Side-chain substitutions in an antibody Fv directed at a DUF4258 domain-containing protein

The site on this DUF4258 domain-containing protein from Myxococcia posed a problem of mixed chemistry. Hydrophobic strand residues lay among acidic side chains and exposed backbone, so an antibody had to cover nonpolar surface while still offering partners to the polar groups beside it. All structures and outcomes described here were computational predictions rather than laboratory measurements.

Target sequence: MDVTQPLKPPDARRLIGAILATGLVLLSDHAVKEMEKDDLDMGDALNVLRAGIVREPEWENGEWRYHVETPRMTFVIALESEATLVIVTAWRKKP

Starting Fv: VH: EVQLVESGGGLVQPGGSLRLSCAASGFRLRYYLIHWVRQAPGKGLEWVASIAPYGGDTYYADSVKGRFTISADTSKNTAYLQMNSLRAEDTAVYYCARLHFIDRKDYWGQGTLVTVSS VL: DIQMTQSPSSLSASVGDRVTITCRASQSISGYLAWYQQKPGKAPKLLIYSASRSISGVPSRFSGSRSGTDFTLTISSLQPEDFATYYCQQYHSGPFTFGQGTKVEIK

This is the structural model for those sequences.
Amino acid sequence: MDVTQPLKPPDARRLIGAILATGLVLLSDHAVKEMEKDDLDMGDALNVLRAGIVREPEWENGEWRYHVETPRMTFVIALESEATLVIVTAWRKKP
Amino acid sequence: EVQLVESGGGLVQPGGSLRLSCAASGFRLRYYLIHWVRQAPGKGLEWVASIAPYGGDTYYADSVKGRFTISADTSKNTAYLQMNSLRAEDTAVYYCARLHFIDRKDYWGQGTLVTVSS
Amino acid sequence: DIQMTQSPSSLSASVGDRVTITCRASQSISGYLAWYQQKPGKAPKLLIYSASRSISGVPSRFSGSRSGTDFTLTISSLQPEDFATYYCQQYHSGPFTFGQGTKVEIK
């Protein structure tokens, strides 16, 4: 699976699940700041990435990014490889 | 300013043990993947070990598995490489590094020399 | 394990020369390849990531390209400060293996 190309949401969902099981979940500098600001931790990230809705990929900052959402939270990720994903930002949703 | 500073290198006999330290400043080590990479004199770079964020999973090269242990102490903002059963081929400069390509930055320490010799 | 075969192991060149260094991966790594420059007594420095993406501040004479599992670093016009050893590293999956290195020396 070539993650340098955009993945359709079902393929992205499948790969995220595989990475959560046996791969690496990393955080960017920006994600660290945003998660601290909104009092989000790795437990929140894992829950949303495991069960959230994966949206269509968006091209941002020279890479494909995926919004993964629940009603309360959004985590935005990039796939650094087939075995590593990076959380690039996150926030609690406002009502 | 992000910095990584290695220490604890020195001369040790085969079969001996040594613990390397990687003191981080300018960032909280617990949030980042931290690597140890070594370079034998006149040779190329070799990845040795990594520790995932939040005291997560650890990963080792086959050449060191079972002998080396990577760990982190978040209260001291420091990563460690415990090296046991050292062999002559473990002689190298050991770098600690933060290699987060999504951030488009790499951070390396200055390296610490480990010499394994009779 | 994914092996990275880097070539040549060394080369001699003059200032102004075009220099090409290659890495071949033993299996698909998509585009997850980085290039580093290392000068004697110094830690490596990242130049290129994602096979072809330059780090901010890296001179435009450095470029990376990919064809399948073959990756190339090109220095379009070699400068005196470019005499160093260059490494590729795959970061598709662990272990995060490096190529053997290419030493670029003054002719």

Numbering runs sequentially along each chain, not by an antibody scheme. Binder residues are marked heavy or light, and all others belong to the target. Each round modified the parent sequence, meaning the best design up to that point, and was compared with it.

In round 1, when heavy R28L was applied, contact with the target was predicted to weaken. The CDR-H1 arginine had formed a salt bridge with E36 on a target helix, whereas the shorter, uncharged leucine only grazed it. Light H92 also lost its backbone bond to S81 and its packing against E82. The parent sequence was kept.

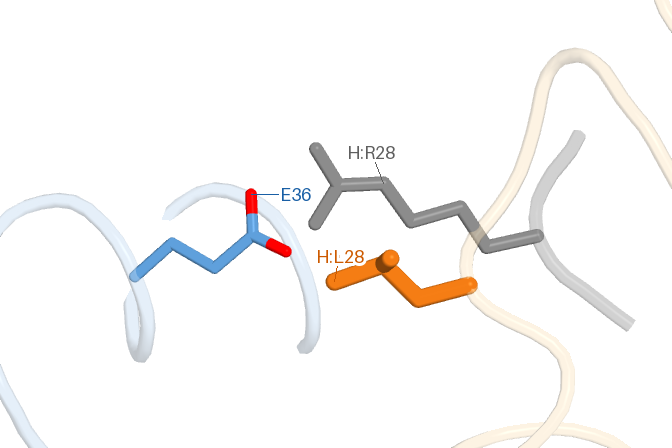
Heavy R28L beside target E36, with the old side chain in gray, the new one in orange and target residues in blue. Throughout, dashed lines are the polar contacts of just the one model drawn; only those that persist from model to model count as bonds in the text.

Round 2 tried heavy D103Y/K105M, and predicted binding dropped sharply. In CDR-H3, heavy D103 had rested against S28 and D29 and hydrogen-bonded to the D29 backbone, despite the like charges, while heavy K105 had just reached D29. The variant could not be placed reliably, so neither substitution could be singled out, and both were discarded.

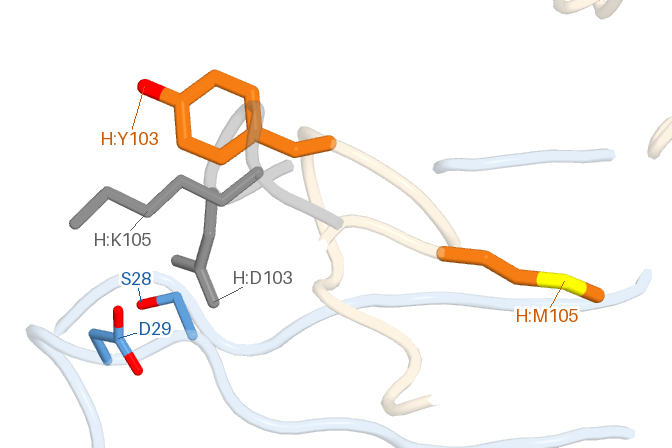
Heavy D103Y/K105M laid onto the parent pose, near target S28 and D29.

Given heavy Y59G/D103T in round 3, the binder was expected to bind far worse. Glycine removed the CDR-H2 ring that had covered L24, and threonine put a branched side chain next to S28 and D29. Either could have been responsible, since no dependable pose emerged. The pair was dropped.

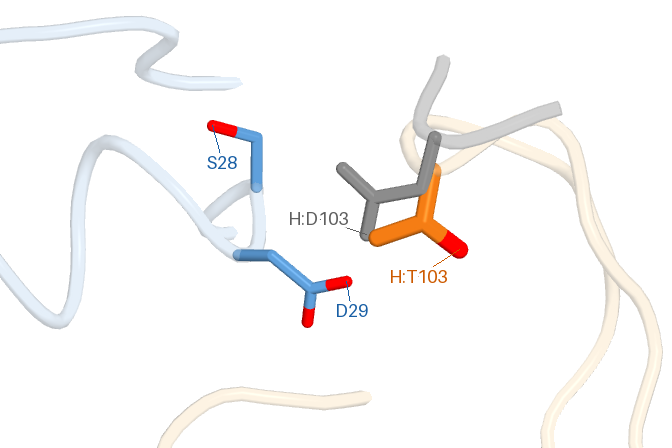
Heavy D103T laid onto the parent pose, near target S28 and D29.

In round 4, heavy I102L was expected to weaken the complex. The CDR-H3 isoleucine had fitted among S28, E63, A78 and V86, with its backbone hydrogen-bonded to E80. Leucine lay against only E80 and V86 and lacked that bond, and light H92 lost the same contacts with S81 and E82 as in round 1. Because the two residues are isomers, shape probably mattered beyond hydrophobicity. Isoleucine stayed.

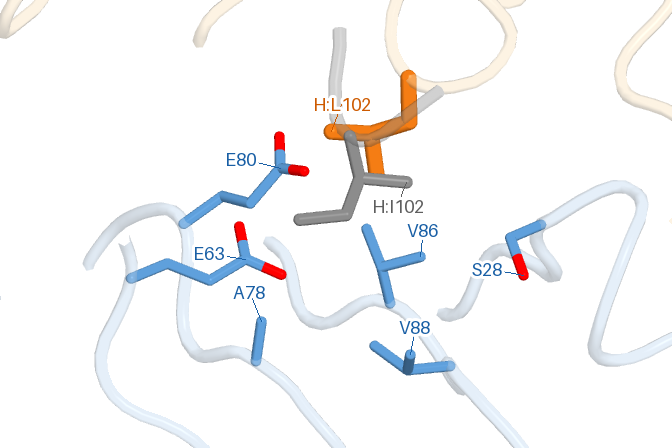
Heavy I102L among target S28, E63, A78, E80, V86 and V88.

Light Y91R weakened predicted binding in round 5. The CDR-L3 tyrosine had lain against E80. Arginine might have paired with that carboxylate, but it merely brushed S81, and the backbone hydrogen bond from heavy I102 to E80 disappeared. The ring may have helped to hold this junction together, and it was retained.

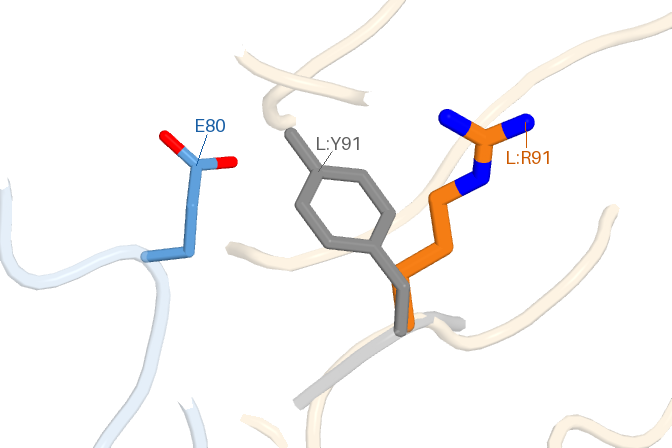
Light Y91R beside target E80.

When heavy K105A and light Y91L were applied in round 6, contact with the target was predicted to weaken greatly. The pair removed a positive charge near D29 and the aromatic ring beside E80. With no trustworthy pose, the cost could not be divided between them, and neither was kept.

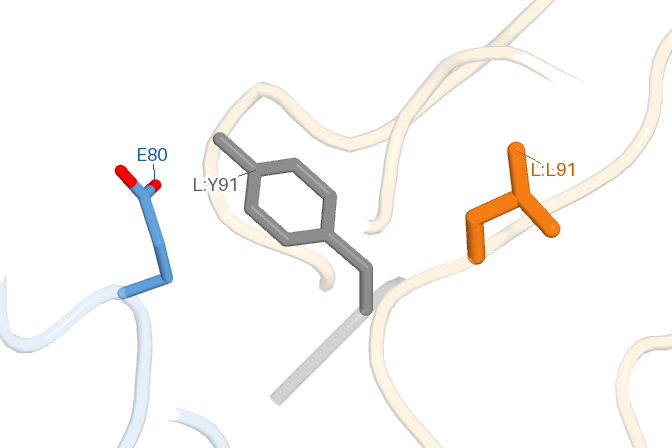
Light Y91L beside target E80.

Round 7 tried heavy Y32R/P53N, and modelled binding fell. In CDR-H1, arginine replaced the tyrosine's hydrogen bond to D29 with a salt bridge and also bonded to the L27 backbone. In CDR-H2, asparagine gave up the proline's contact with L26 and found no lasting partner. Heavy Y31 traded E36 for M42 and the L27 backbone, heavy L33 gained L24, and heavy Y54 lost L27. The new polar bonds apparently did not offset the losses, and the parent sequence stood.

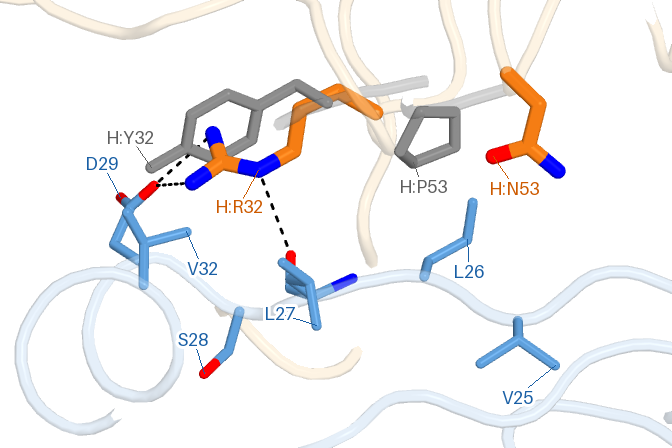
Heavy Y32R/P53N alongside target V25, L26, L27, S28, D29 and V32.

Given heavy Y31I in round 8, the binder was predicted to bind far worse. This CDR-H1 tyrosine had lain across V32 and E36 and hydrogen-bonded to the latter. The variant had no reliable pose, but isoleucine lacks both the broad ring and the hydroxyl, which plausibly left it unable to span this part of the helix. Tyrosine remained.

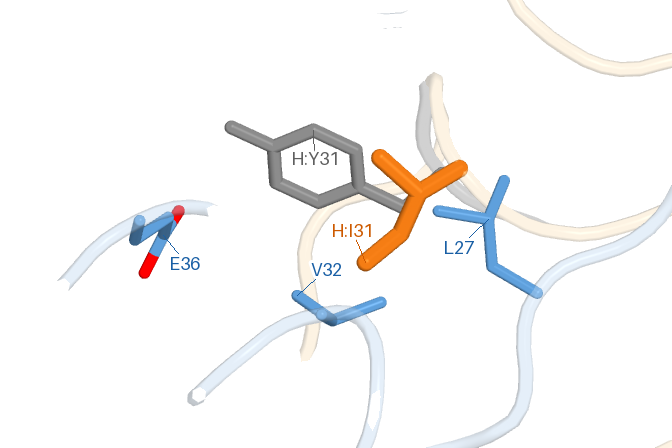
Heavy Y31I laid onto the parent pose, near target L27, V32 and E36.

In round 9, heavy R104T with light Y32G was expected to weaken the complex considerably. The CDR-H3 arginine had bonded to the N61 backbone and formed a salt bridge with E63, whereas threonine only skimmed D29. The CDR-L1 tyrosine had bonded to the V3 backbone and covered V3, E80 and S81, none of which glycine maintained. The pose shifted, and although light S50 gained a hydrogen bond to E80, heavy F101 lost its packing there and heavy I102 lost E63 and its bond to E80. Both substitutions were rejected.

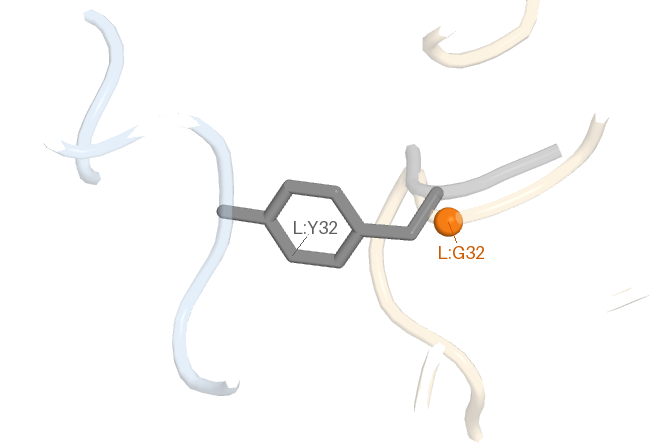
Light Y32G, with the old binder laid onto the new pose and no target residue close enough to draw.

Heavy G55Q/D103Q improved predicted binding in round 10. The CDR-H2 glycine had made no lasting contact, but heavy Q55 lay against L24 and hydrogen-bonded to the backbone of G23 and V25, a role well suited to an amide. Heavy Q103 kept contact with S28 and removed the like charge beside D29, while giving up the bond to its backbone. That backbone now bonded to heavy Y32, and heavy L33 reached L24. Heavy Y31 exchanged E36 for a backbone-to-backbone bond with L27, and heavy P53 lost L26. The added bonds, the relief of repulsion or both could explain the gain. This variant became the parent sequence.

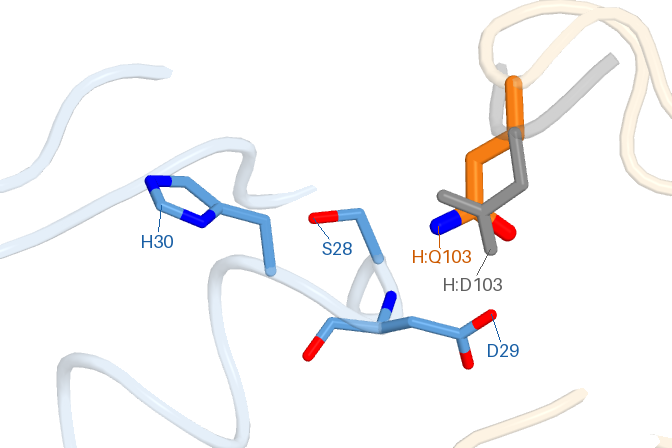
Heavy D103Q near target S28, D29 and H30.

When light Y91K was applied in round 11, contact with the target was predicted to weaken severely, and no credible pose was obtained. As with arginine earlier, a flexible cation did not replace the ring against E80, suggesting that the tyrosine's shape counted for more than an opposite charge. The substitution was discarded.

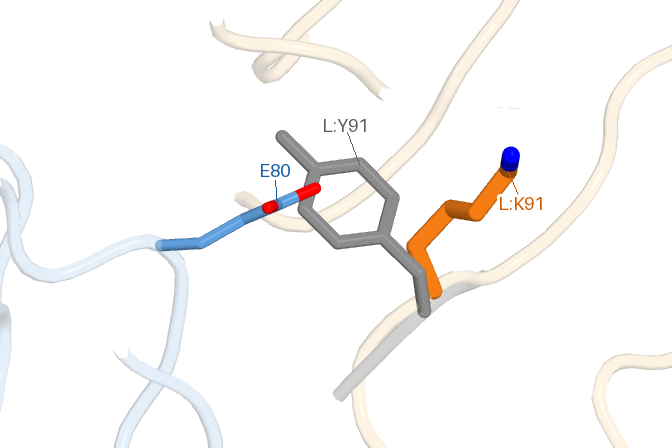
Light Y91K beside target E80.

Round 12 tried heavy I102F/R104L, and computed binding dropped steeply. Heavy I102 had nestled among E63, A78, E80 and V86, and heavy R104 had bonded to the N61 backbone. Phenylalanine may have been too bulky, and a leucine side chain cannot donate a hydrogen bond, but the pose was too uncertain to test either idea. Neither was carried forward.

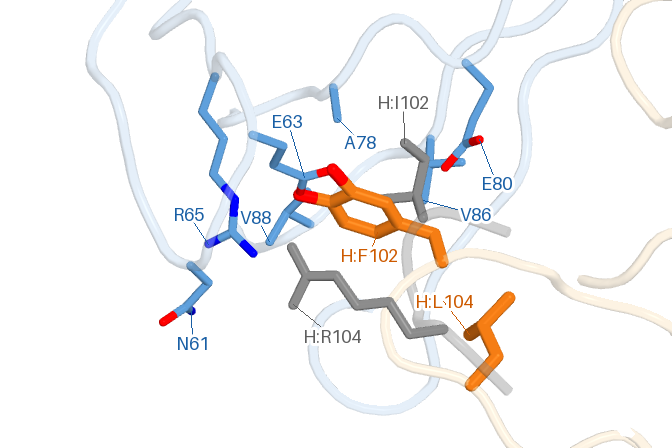
Heavy I102F/R104L near target N61, E63, R65, A78, E80, V86 and V88.

Given heavy H100R in round 13, the binder was predicted to bind better. In the parent sequence this CDR-H3 histidine had rested against L26. Arginine kept that contact, extended to V86 and restored a hydrogen bond to the L27 backbone that histidine had made in the starting design. Its long aliphatic stem and polar tip seemed to suit hydrophobic side chains bordered by open backbone. Light Y32 also gained a hydrogen bond to E82, and light Y49 one to the G62 backbone. The variant became the parent sequence.

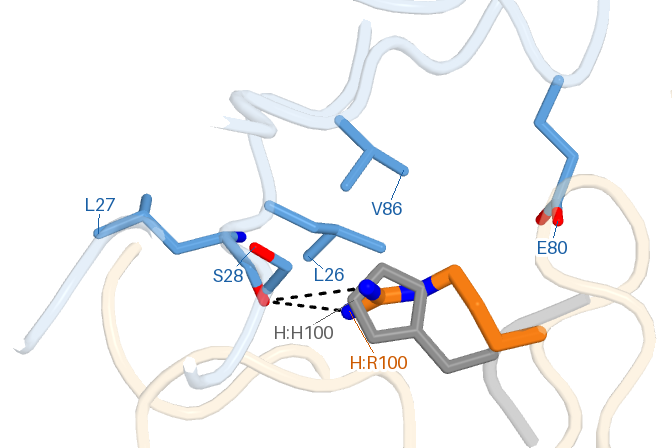
Heavy H100R among target L26, L27, S28, E80 and V86.

In round 14, heavy Q55W/I102T was expected to weaken the complex greatly. Tryptophan covered L24, V25 and L46 and kept the bond to the V25 backbone, but lost that to G23. Threonine touched only E80, giving up the isoleucine's backbone bond to it and its packing against A78, L79 and V86. The loss of this nonpolar fit was a plausible cause, although the tryptophan was not tested alone. Both were dropped.

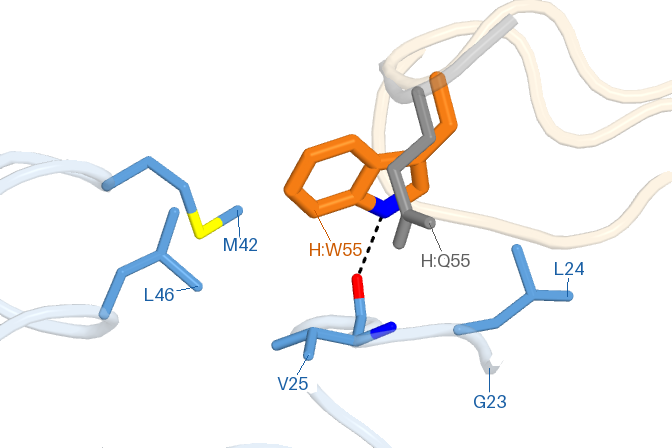
Heavy Q55W near target G23, L24, V25, M42 and L46.

Heavy Y31D/Q103S markedly weakened predicted binding in round 15. Heavy Y31 had by then lain against L27, V32 and M42, a nonpolar patch poorly suited to a short carboxylate, while heavy Q103 had only lightly touched S28, E63, V86 and V88. The variant could not be positioned reliably. Round 8 pointed to the lost tyrosine, without clearing the serine, and the parent sequence was kept.

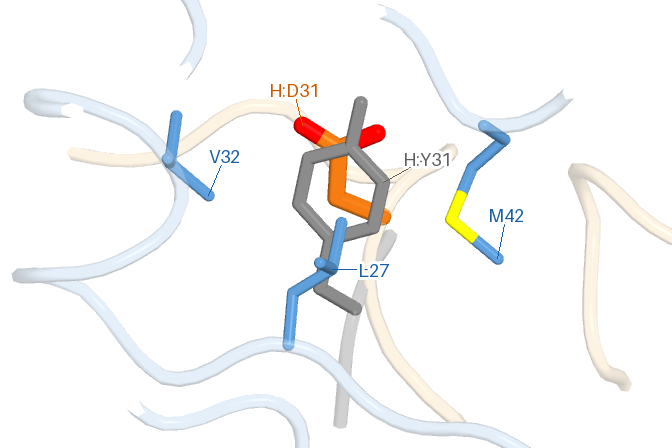
Heavy Y31D near target L27, V32 and M42.

When heavy G26S and light Y91F were applied in round 16, contact with the target was predicted to weaken greatly. The CDR-H1 glycine had been marginally in touch with D29, and serine made no consistent contact. Phenylalanine left E80 and only grazed S81, and light Y32 lost its bond to E82. The missing hydroxyl or an altered CDR-H1 backbone may have mattered, but these small contact changes did not explain so large a decline. The pair was not retained.

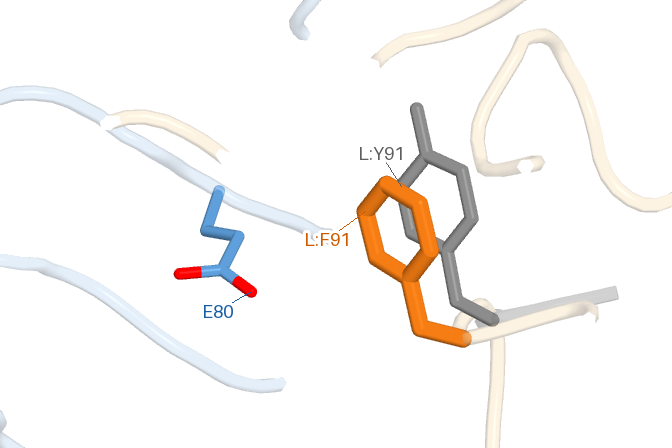
Light Y91F beside target E80.

The best design overall carried heavy G55Q/H100R/D103Q. It had a confidently modelled interface and was predicted to bind far better than the starting Fv.

Final Fv: VH: EVQLVESGGGLVQPGGSLRLSCAASGFRLRYYLIHWVRQAPGKGLEWVASIAPYQGDTYYADSVKGRFTISADTSKNTAYLQMNSLRAEDTAVYYCARLRFIQRKDYWGQGTLVTVSS VL: DIQMTQSPSSLSASVGDRVTITCRASQSISGYLAWYQQKPGKAPKLLIYSASRSISGVPSRFSGSRSGTDFTLTISSLQPEDFATYYCQQYHSGPFTFGQGTKVEIK

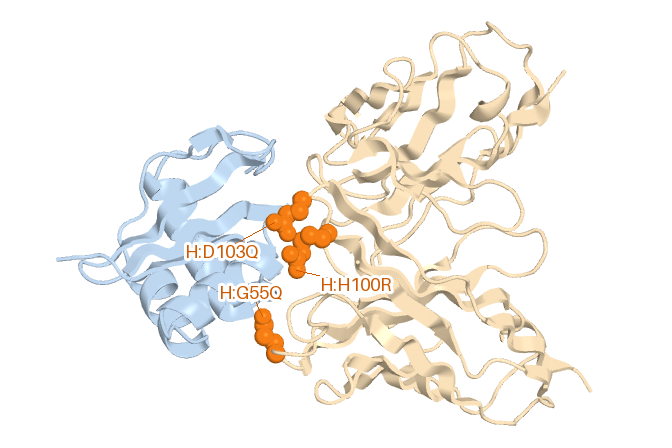
The final complex, with the target in pale blue, the binder in pale orange and the side chains that differ from the start as orange spheres.

Taken together, the predictions favored covering the target's hydrophobic strands while hydrogen-bonding to the adjacent backbone. They favored isoleucine at heavy 102 against A78, L79 and V86, and arginine at heavy 100 across L26 and V86 to the L27 backbone. Glutamines at heavy 55, along G23 to V25, and at heavy 103, near D29, were favored as a pair. Tyrosine was preferred at heavy 31 over L27, V32 and M42 and at light 91 against E80, as was arginine at heavy 28 opposite E36. Heavy Y32, Y59 and R104 and light Y32 also carried the interface, although they were replaced only in combination. The predictions argued against reshaping heavy I102, removing the interface tyrosines, or assuming that a positive charge would help wherever the target was acidic.